Design review of a minibinder against an Anaerovibrio DUF3168 domain-containing protein

Target, the DUF3168 domain-containing protein from Anaerovibrio: MEILKNVISELKQQLKISVYHHYSPNNRDFPNIVYSVISDTPGLHGDDKELNSNITIRLYVITKDGVYYELQKAINNIMVNLGFSRGQSAELTQDSYKVKTLDFKISI

Starting binder: SEEERRRARYREILARLLELFRNMDRGEVVVQGFDGRIGAFKKSEPRAAVRFVRELDERDEPLVVELVQ

Here is the predicted structure of the unmutated complex.
Amino acid sequence: MEILKNVISELKQQLKISVYHHYSPNNRDFPNIVYSVISDTPGLHGDDKELNSNITIRLYVITKDGVYYELQKAINNIMVNLGFSRGQSAELTQDSYKVKTLDFKISI
Amino acid sequence: SEEERRRARYREILARLLELFRNMDRGEVVVQGFDGRIGAFKKSEPRAAVRFVRELDERDEPLVVELVQ
Repeated sequence: MEILKNVISELKQQLKISVYHHYSPNNRDFPNIVYSVISDTPGLHGDDKELNSNITIRLYVITKDGVYYELQKAINNIMVNLGFSRGQSAELTQDSYKVKTLDFKISI
Repeated sequence: SEEERRRARYREILARLLELFRNMDRGEVVVQGFDGRIGAFKKSEPRAAVRFVRELDERDEPLVVELVQ
């Protein structure tokens, strides 16, 4: 998937952080990103024809200190420049260290 | 014993993991280790999730398991 390769390349290059697919390894720097394609659904489906695809990419942004503002702002700019729109976001666990999800959607 | 407590924790985490997979419609089940490891798994990936949980449990790391829709 060419768009996904572009996303990963731009995130790594512009943010200078590690980006992992599905799960993080033992030896990782913080902050880092784990990503997943959480949905790849047809945009129009009526006569067994698929006219386009709706892709949602979820970024799990992991920090030790929970400081996201500048990082999230940079991620949003990168993803919008690649043609994505913002979806939902959520903060997960508050006790150990912090994970924030950022969803980005594109129709292709 | 300590071994019995470890096995009980592991079974409890697995039961919760399977409960989440059974009840989820969409999204991902997220497994978080104490040292910042995270894995995200779709409904179609329960074996990968179990493998990840087992890897973290072998390191005796506390785990948090939750569904993120």

All structures and binding outcomes here are computational predictions, not measurements.

With D35W and I38Y, the first trial's binder is predicted to bind far worse than the starting design. No reliable pose emerges. Originally, binder D35 forms a salt bridge with target R28, while I38 pairs its backbone with target S24 and nestles against V34, Y60, I62 and V99. Tryptophan removes the charge and tyrosine may crowd the hydrophobic patch, but their effects cannot be separated.

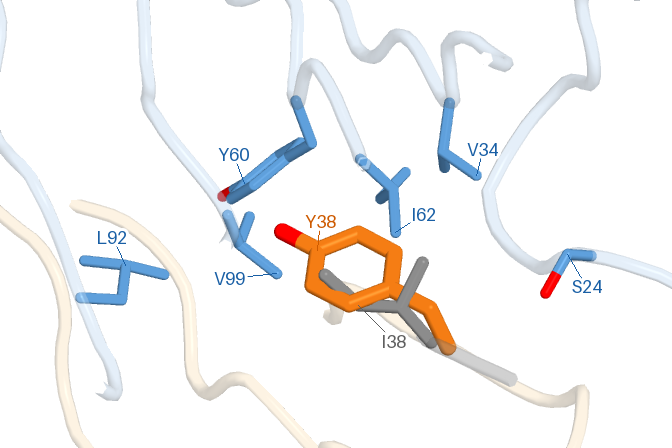
I38Y laid onto the earlier pose near target S24, V34, Y60 and I62, with the old side chain gray, the new one orange and target residues blue. Here and below, any dashes link polar atoms that lie close in one sampled model; the text counts only contacts that most of the models share.

If we introduce A40V and P62R, the prediction is tighter binding. On the binder's second strand, V40 preserves alanine's backbone pairing with target H22 and its contact with Y60, and adds packing against H22. Loop residue R62 just reaches target D95, whereas proline had no steady contact. Better filling or complementary charge could each help, and both replacements enter the running best.

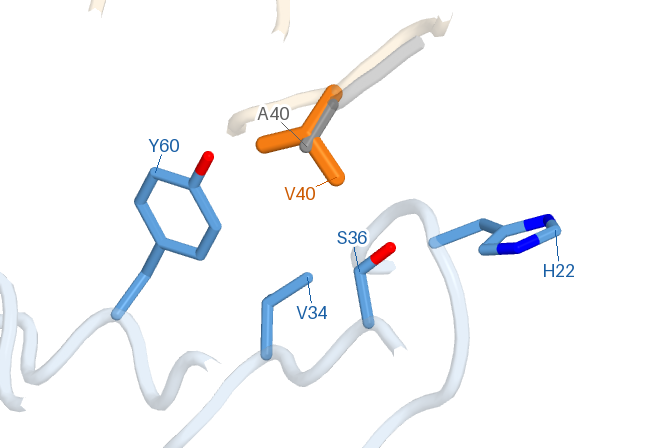
A40V beside target H22, V34, S36 and Y60.

When R37I and V40N are modeled, the complex is greatly destabilized and has no dependable pose. Binder R37 had rested against target S24 and P25, and V40 against H22 and Y60. Shortening the former or making the latter polar could undermine this strand.

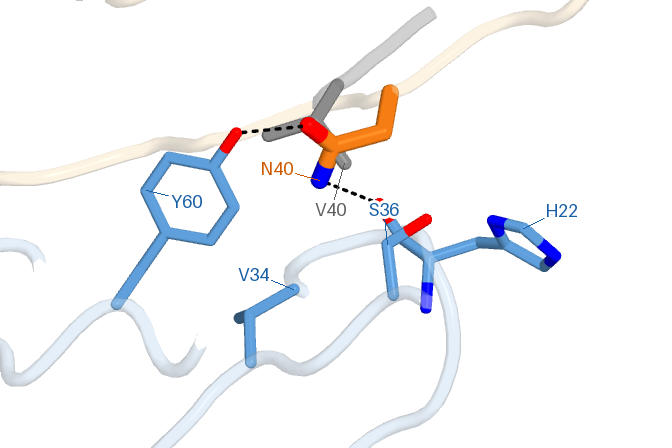
V40N beside target H22, V34, S36 and Y60.

With F34M, G36F and I38V applied, predicted binding is sharply reduced. The placement becomes uncertain. Binder F34 had only grazed the target's D95–Y97 loop, and G36 lay close to S24, F30, I62 and Y97. Phenylalanine may not fit where glycine sat, and valine offers the hydrophobic patch less than I38 did.

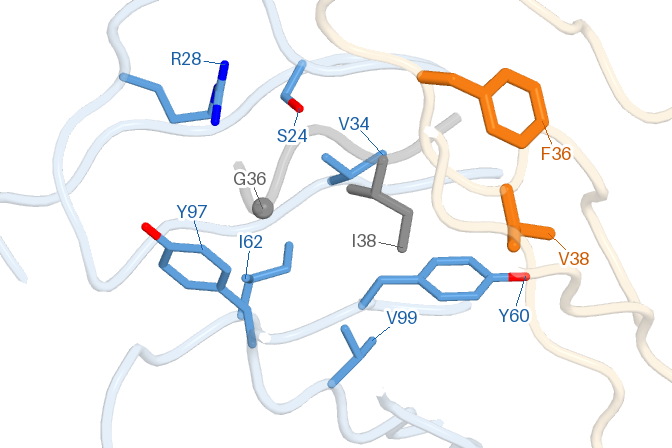
I38V and G36F laid onto the earlier pose near target S24, V34, Y60, I62 and Y97.

The binder carrying F34Y and G36I falls far short of the running best in predicted binding. Again, no pose is trustworthy. Tyrosine adds only a hydroxyl, so suspicion falls on binder G36, which may need glycine's small size or backbone freedom. Neither trial changes it alone.

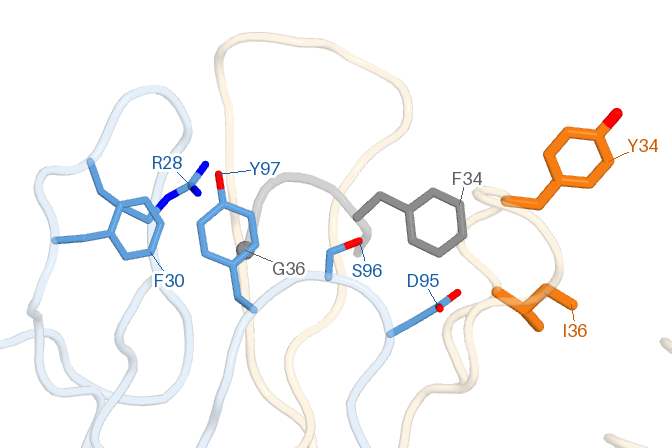
F34Y and G36I laid onto the earlier pose near target R28, F30, D95, S96 and Y97.

With K42R in place, the binder is expected to bind far worse. This single replacement leaves no convincing pose despite conserving charge. Binder K42 hydrogen-bonds to target S36 and the V37 backbone, a geometry that arginine's broader, flat tip probably cannot reproduce.

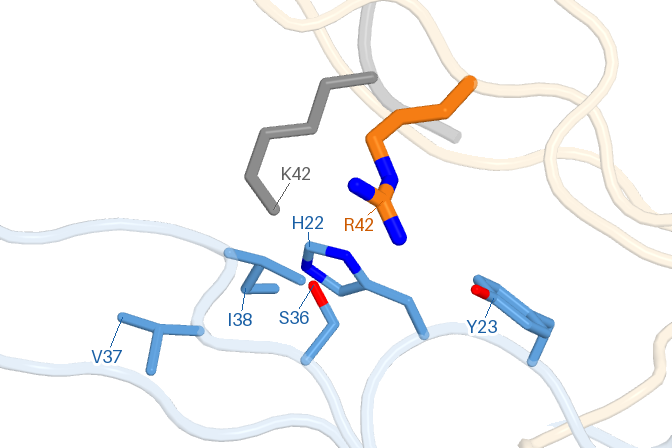
K42R laid onto the earlier pose near target S36, V37 and I38.

Introducing G39F gives much looser predicted binding. Binder G39 skims target H22 and Y23, between the residues that pair with the target's backbone. The variant has no reliable pose, suggesting that a ring here obstructs that close approach.

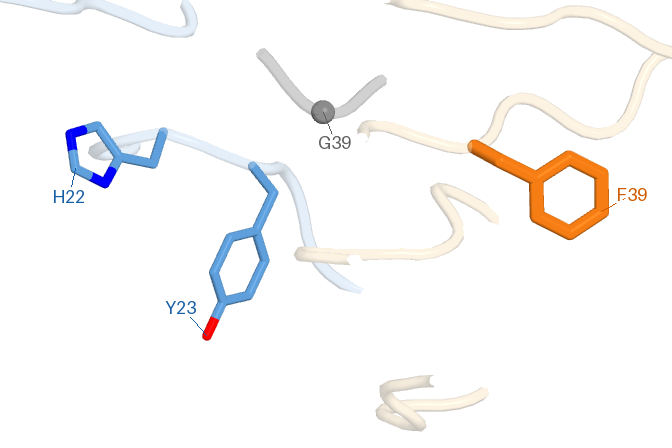
G39F laid onto the earlier pose beside target H22 and Y23.

Modeling V40I with R62W strongly destabilizes the complex. Binder I40 retains valine's contacts and reaches target V34, W62 lies against D95 and S96, and V68 gains contact with R58. However, binder F52 leaves target Y23, and the positive charge near D95 disappears. The added packing may come at the expense of overall fit.

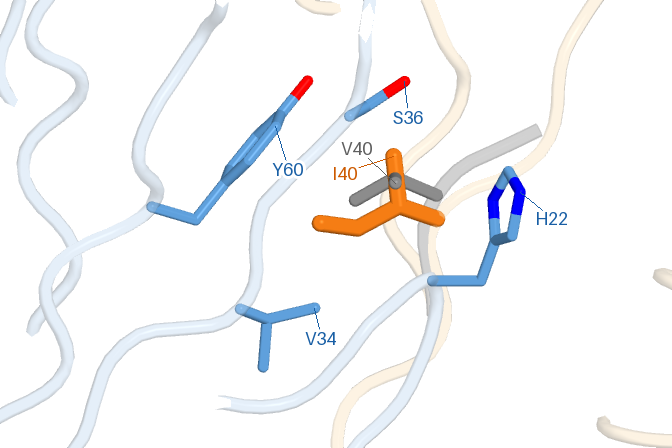
V40I beside target H22, V34, S36 and Y60.

With I38S and E66T applied, computed binding is greatly reduced. No credible pose remains. Serine cannot cover the hydrophobic patch as binder I38 did, and threonine may be too short to replace E66, which lay against target L92 and T93 and hydrogen-bonded to the T93 backbone.

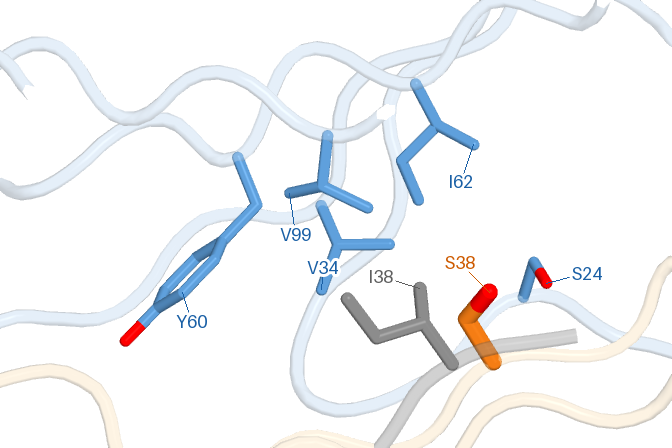
I38S near target S24, V34, Y60, I62 and V99.

The L63I variant outperforms the running best in predicted binding. Neither side chain at this third-strand position touches the target steadily, although binder R37 gains a hydrogen bond to target N26. Any benefit is probably indirect, perhaps reflecting isoleucine's preference for strands. L63I is carried forward.

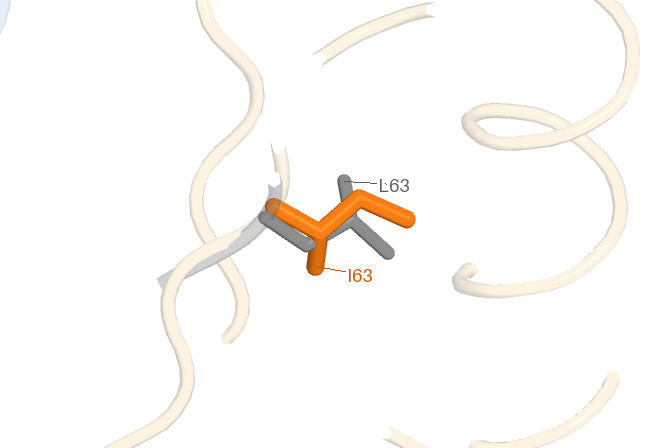
L63I, with no target residue close enough to be drawn.

Given D35N and R59Y, the binder is predicted to bind worse. Binder N35 keeps the backbone hydrogen bond to target R28, and Y59, in the second helix, only brushes N26, as arginine did. Elsewhere, binder K42 loses its bond to target S36, which may matter, though the local contacts do not explain why.

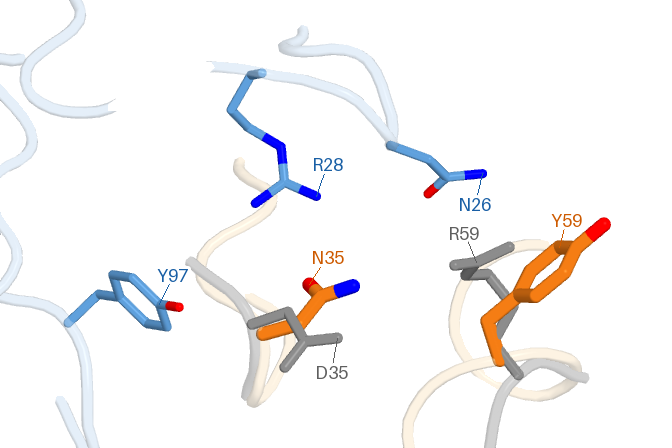
D35N and R59Y near target N26, R28 and Y97.

If we introduce Q32M, F34S and I38L, we expect tighter binding. On the binder's first strand, Q32 made only glancing contacts, whereas M32 settles against target L92, Q94 and Y97 and bonds to Q94 through its backbone. S34 gives up packing on target S96 but keeps the backbone bond. L38 retains S24 pairing and contact with V34, I62 and V99, while losing Y60 and some hydrogen bonding to S24.

Binder G33 and R62 gain backbone bonds to target Y97 and Q94, respectively, while D35, R37 and E66 lose bonds to R28, S24 and T93. A closer grip on the target's L92–Y97 stretch plausibly outweighs these losses, though no replacement can take sole credit. All three join the running best.

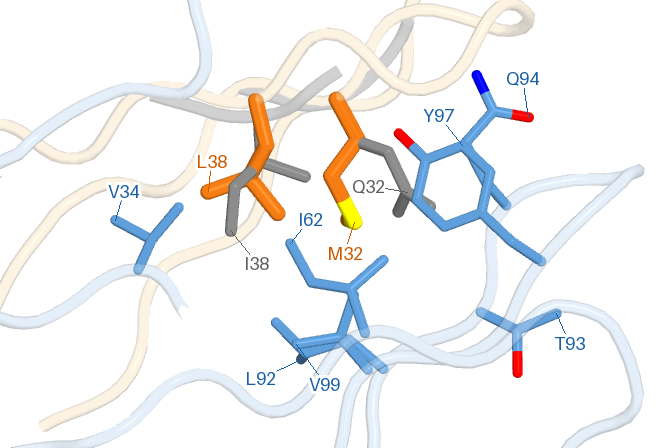
I38L and Q32M among target V34, I62, L92, Q94, Y97 and V99.

When M32W and V40S are modeled, the complex is markedly destabilized. Binder W32 touches target L92, T93 and Q94 but loses Y97 and the backbone bond to Q94. S40 keeps its backbone pairing but stops packing against target H22. Binder G33 also releases Y97, and new bonds from D35 to Y97 and R37 to S24 apparently cannot compensate.

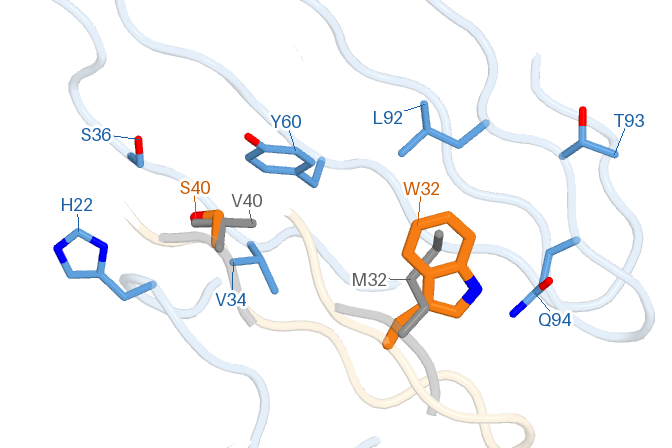
M32W and V40S near target H22, Y60, L92, T93 and Q94.

With R37F applied, predicted binding drops steeply. Binder R37 lies against target N26, close to the like-charged R28, yet removing that possible repulsion leaves no dependable pose. Together with the earlier trial containing R37I, this suggests that the polar loop suits a flexible, hydrogen-bonding side chain.

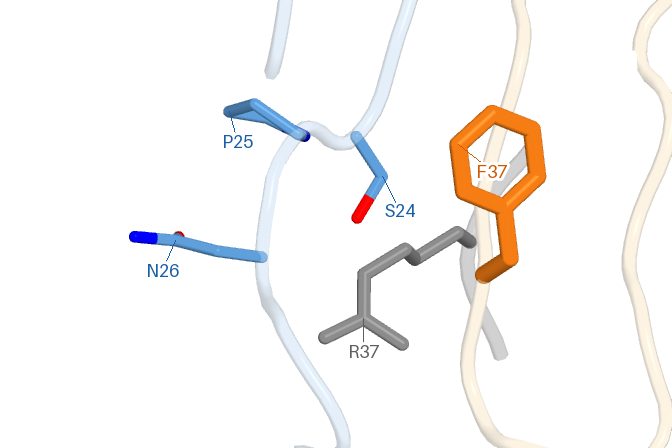
R37F laid onto the earlier pose near target S24, P25 and N26.

Carrying M32I and R62P, the binder badly underperforms the running best in predicted binding. Of methionine's contacts, I32 keeps only packing against target Q94. P62 loses arginine's backbone bond to Q94 and salt bridge with D95, and binder S34 releases S96. Although L38 reaches target Y60, the hold on the Q94 loop appears to unravel.

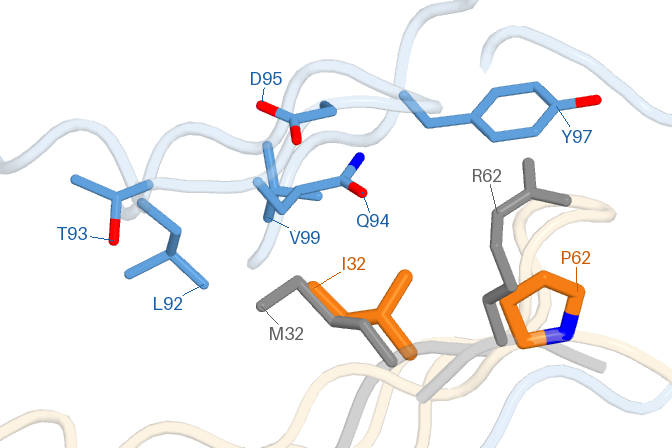
M32I and R62P near target L92, Q94, D95 and Y97.

With S34F, V40L and V68I in place, the binder is expected to bind worse. Binder F34 adds packing against target D95 and S96, L40 reaches V34, and I68 repeats valine's contacts with R58 and L92. Binder G33 and Q69 gain backbone bonds to Q94 and Q88, but K42 again loses target S36, possibly because the larger residue at 40 shifts it.

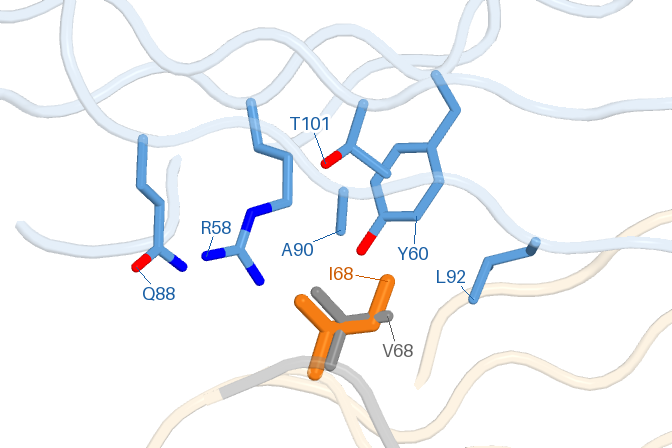
V68I near target R58, Y60, Q88, A90 and L92.

Introducing D35E and R62A loosens predicted binding. Binder E35 gains a backbone bond to target R28, which aspartate only grazed. A62, however, loses the Q94 bond and D95 salt bridge, and binder M32 slips off target Y97. These losses seem the likelier cause.

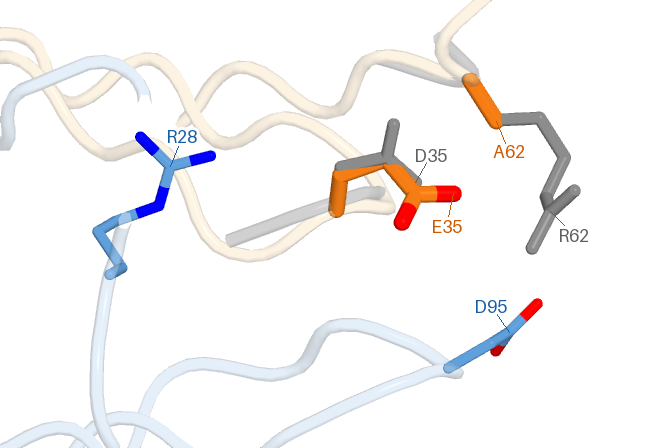
D35E and R62A near target R28 and D95.

The best design overall carries Q32M, F34S, I38L, A40V, P62R and L63I. It is predicted to bind far better than the start, with a confidently modeled interface.

Final binder: SEEERRRARYREILARLLELFRNMDRGEVVVMGSDGRLGVFKKSEPRAAVRFVRELDERDERIVVELVQ

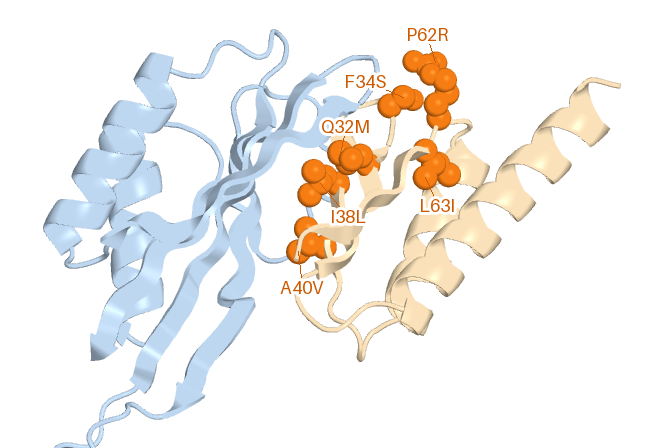
The final complex, with the target pale blue, the binder pale orange and side chains that differ from the start as orange spheres.

The predictions favor a binder strand whose positions 38 and 40 pair with the backbone of target S24 and H22. They favor leucine or isoleucine at 38 against target V34, I62 and V99, and valine at 40 against H22 and Y60. Larger or polar replacements at either position appear only in poorer designs, though always alongside other changes. Single replacements support keeping binder R37 beside target N26, G39 beside H22 and Y23, and K42 bonded to S36 and V37. The case for G36 is less direct.

Along the target's L92–Y97 stretch, the predictions favor flexible, hydrophobic M32, backbone bonds from G33 and S34, and positively charged R62 opposite target D95, with I63 probably helping indirectly. The rest of the binder's interface includes E28 bonded to target S36 and Y60, V30 against Y60 and L92, V64 against Q94, E66 and V68 against L92, and backbone bonds from V68 and Q69 to R58. These positions are little tested or untested. Avoid bulk at the binder's glycines and added packing that costs the K42 or R62 bonds, since more contact does not reliably improve predicted binding.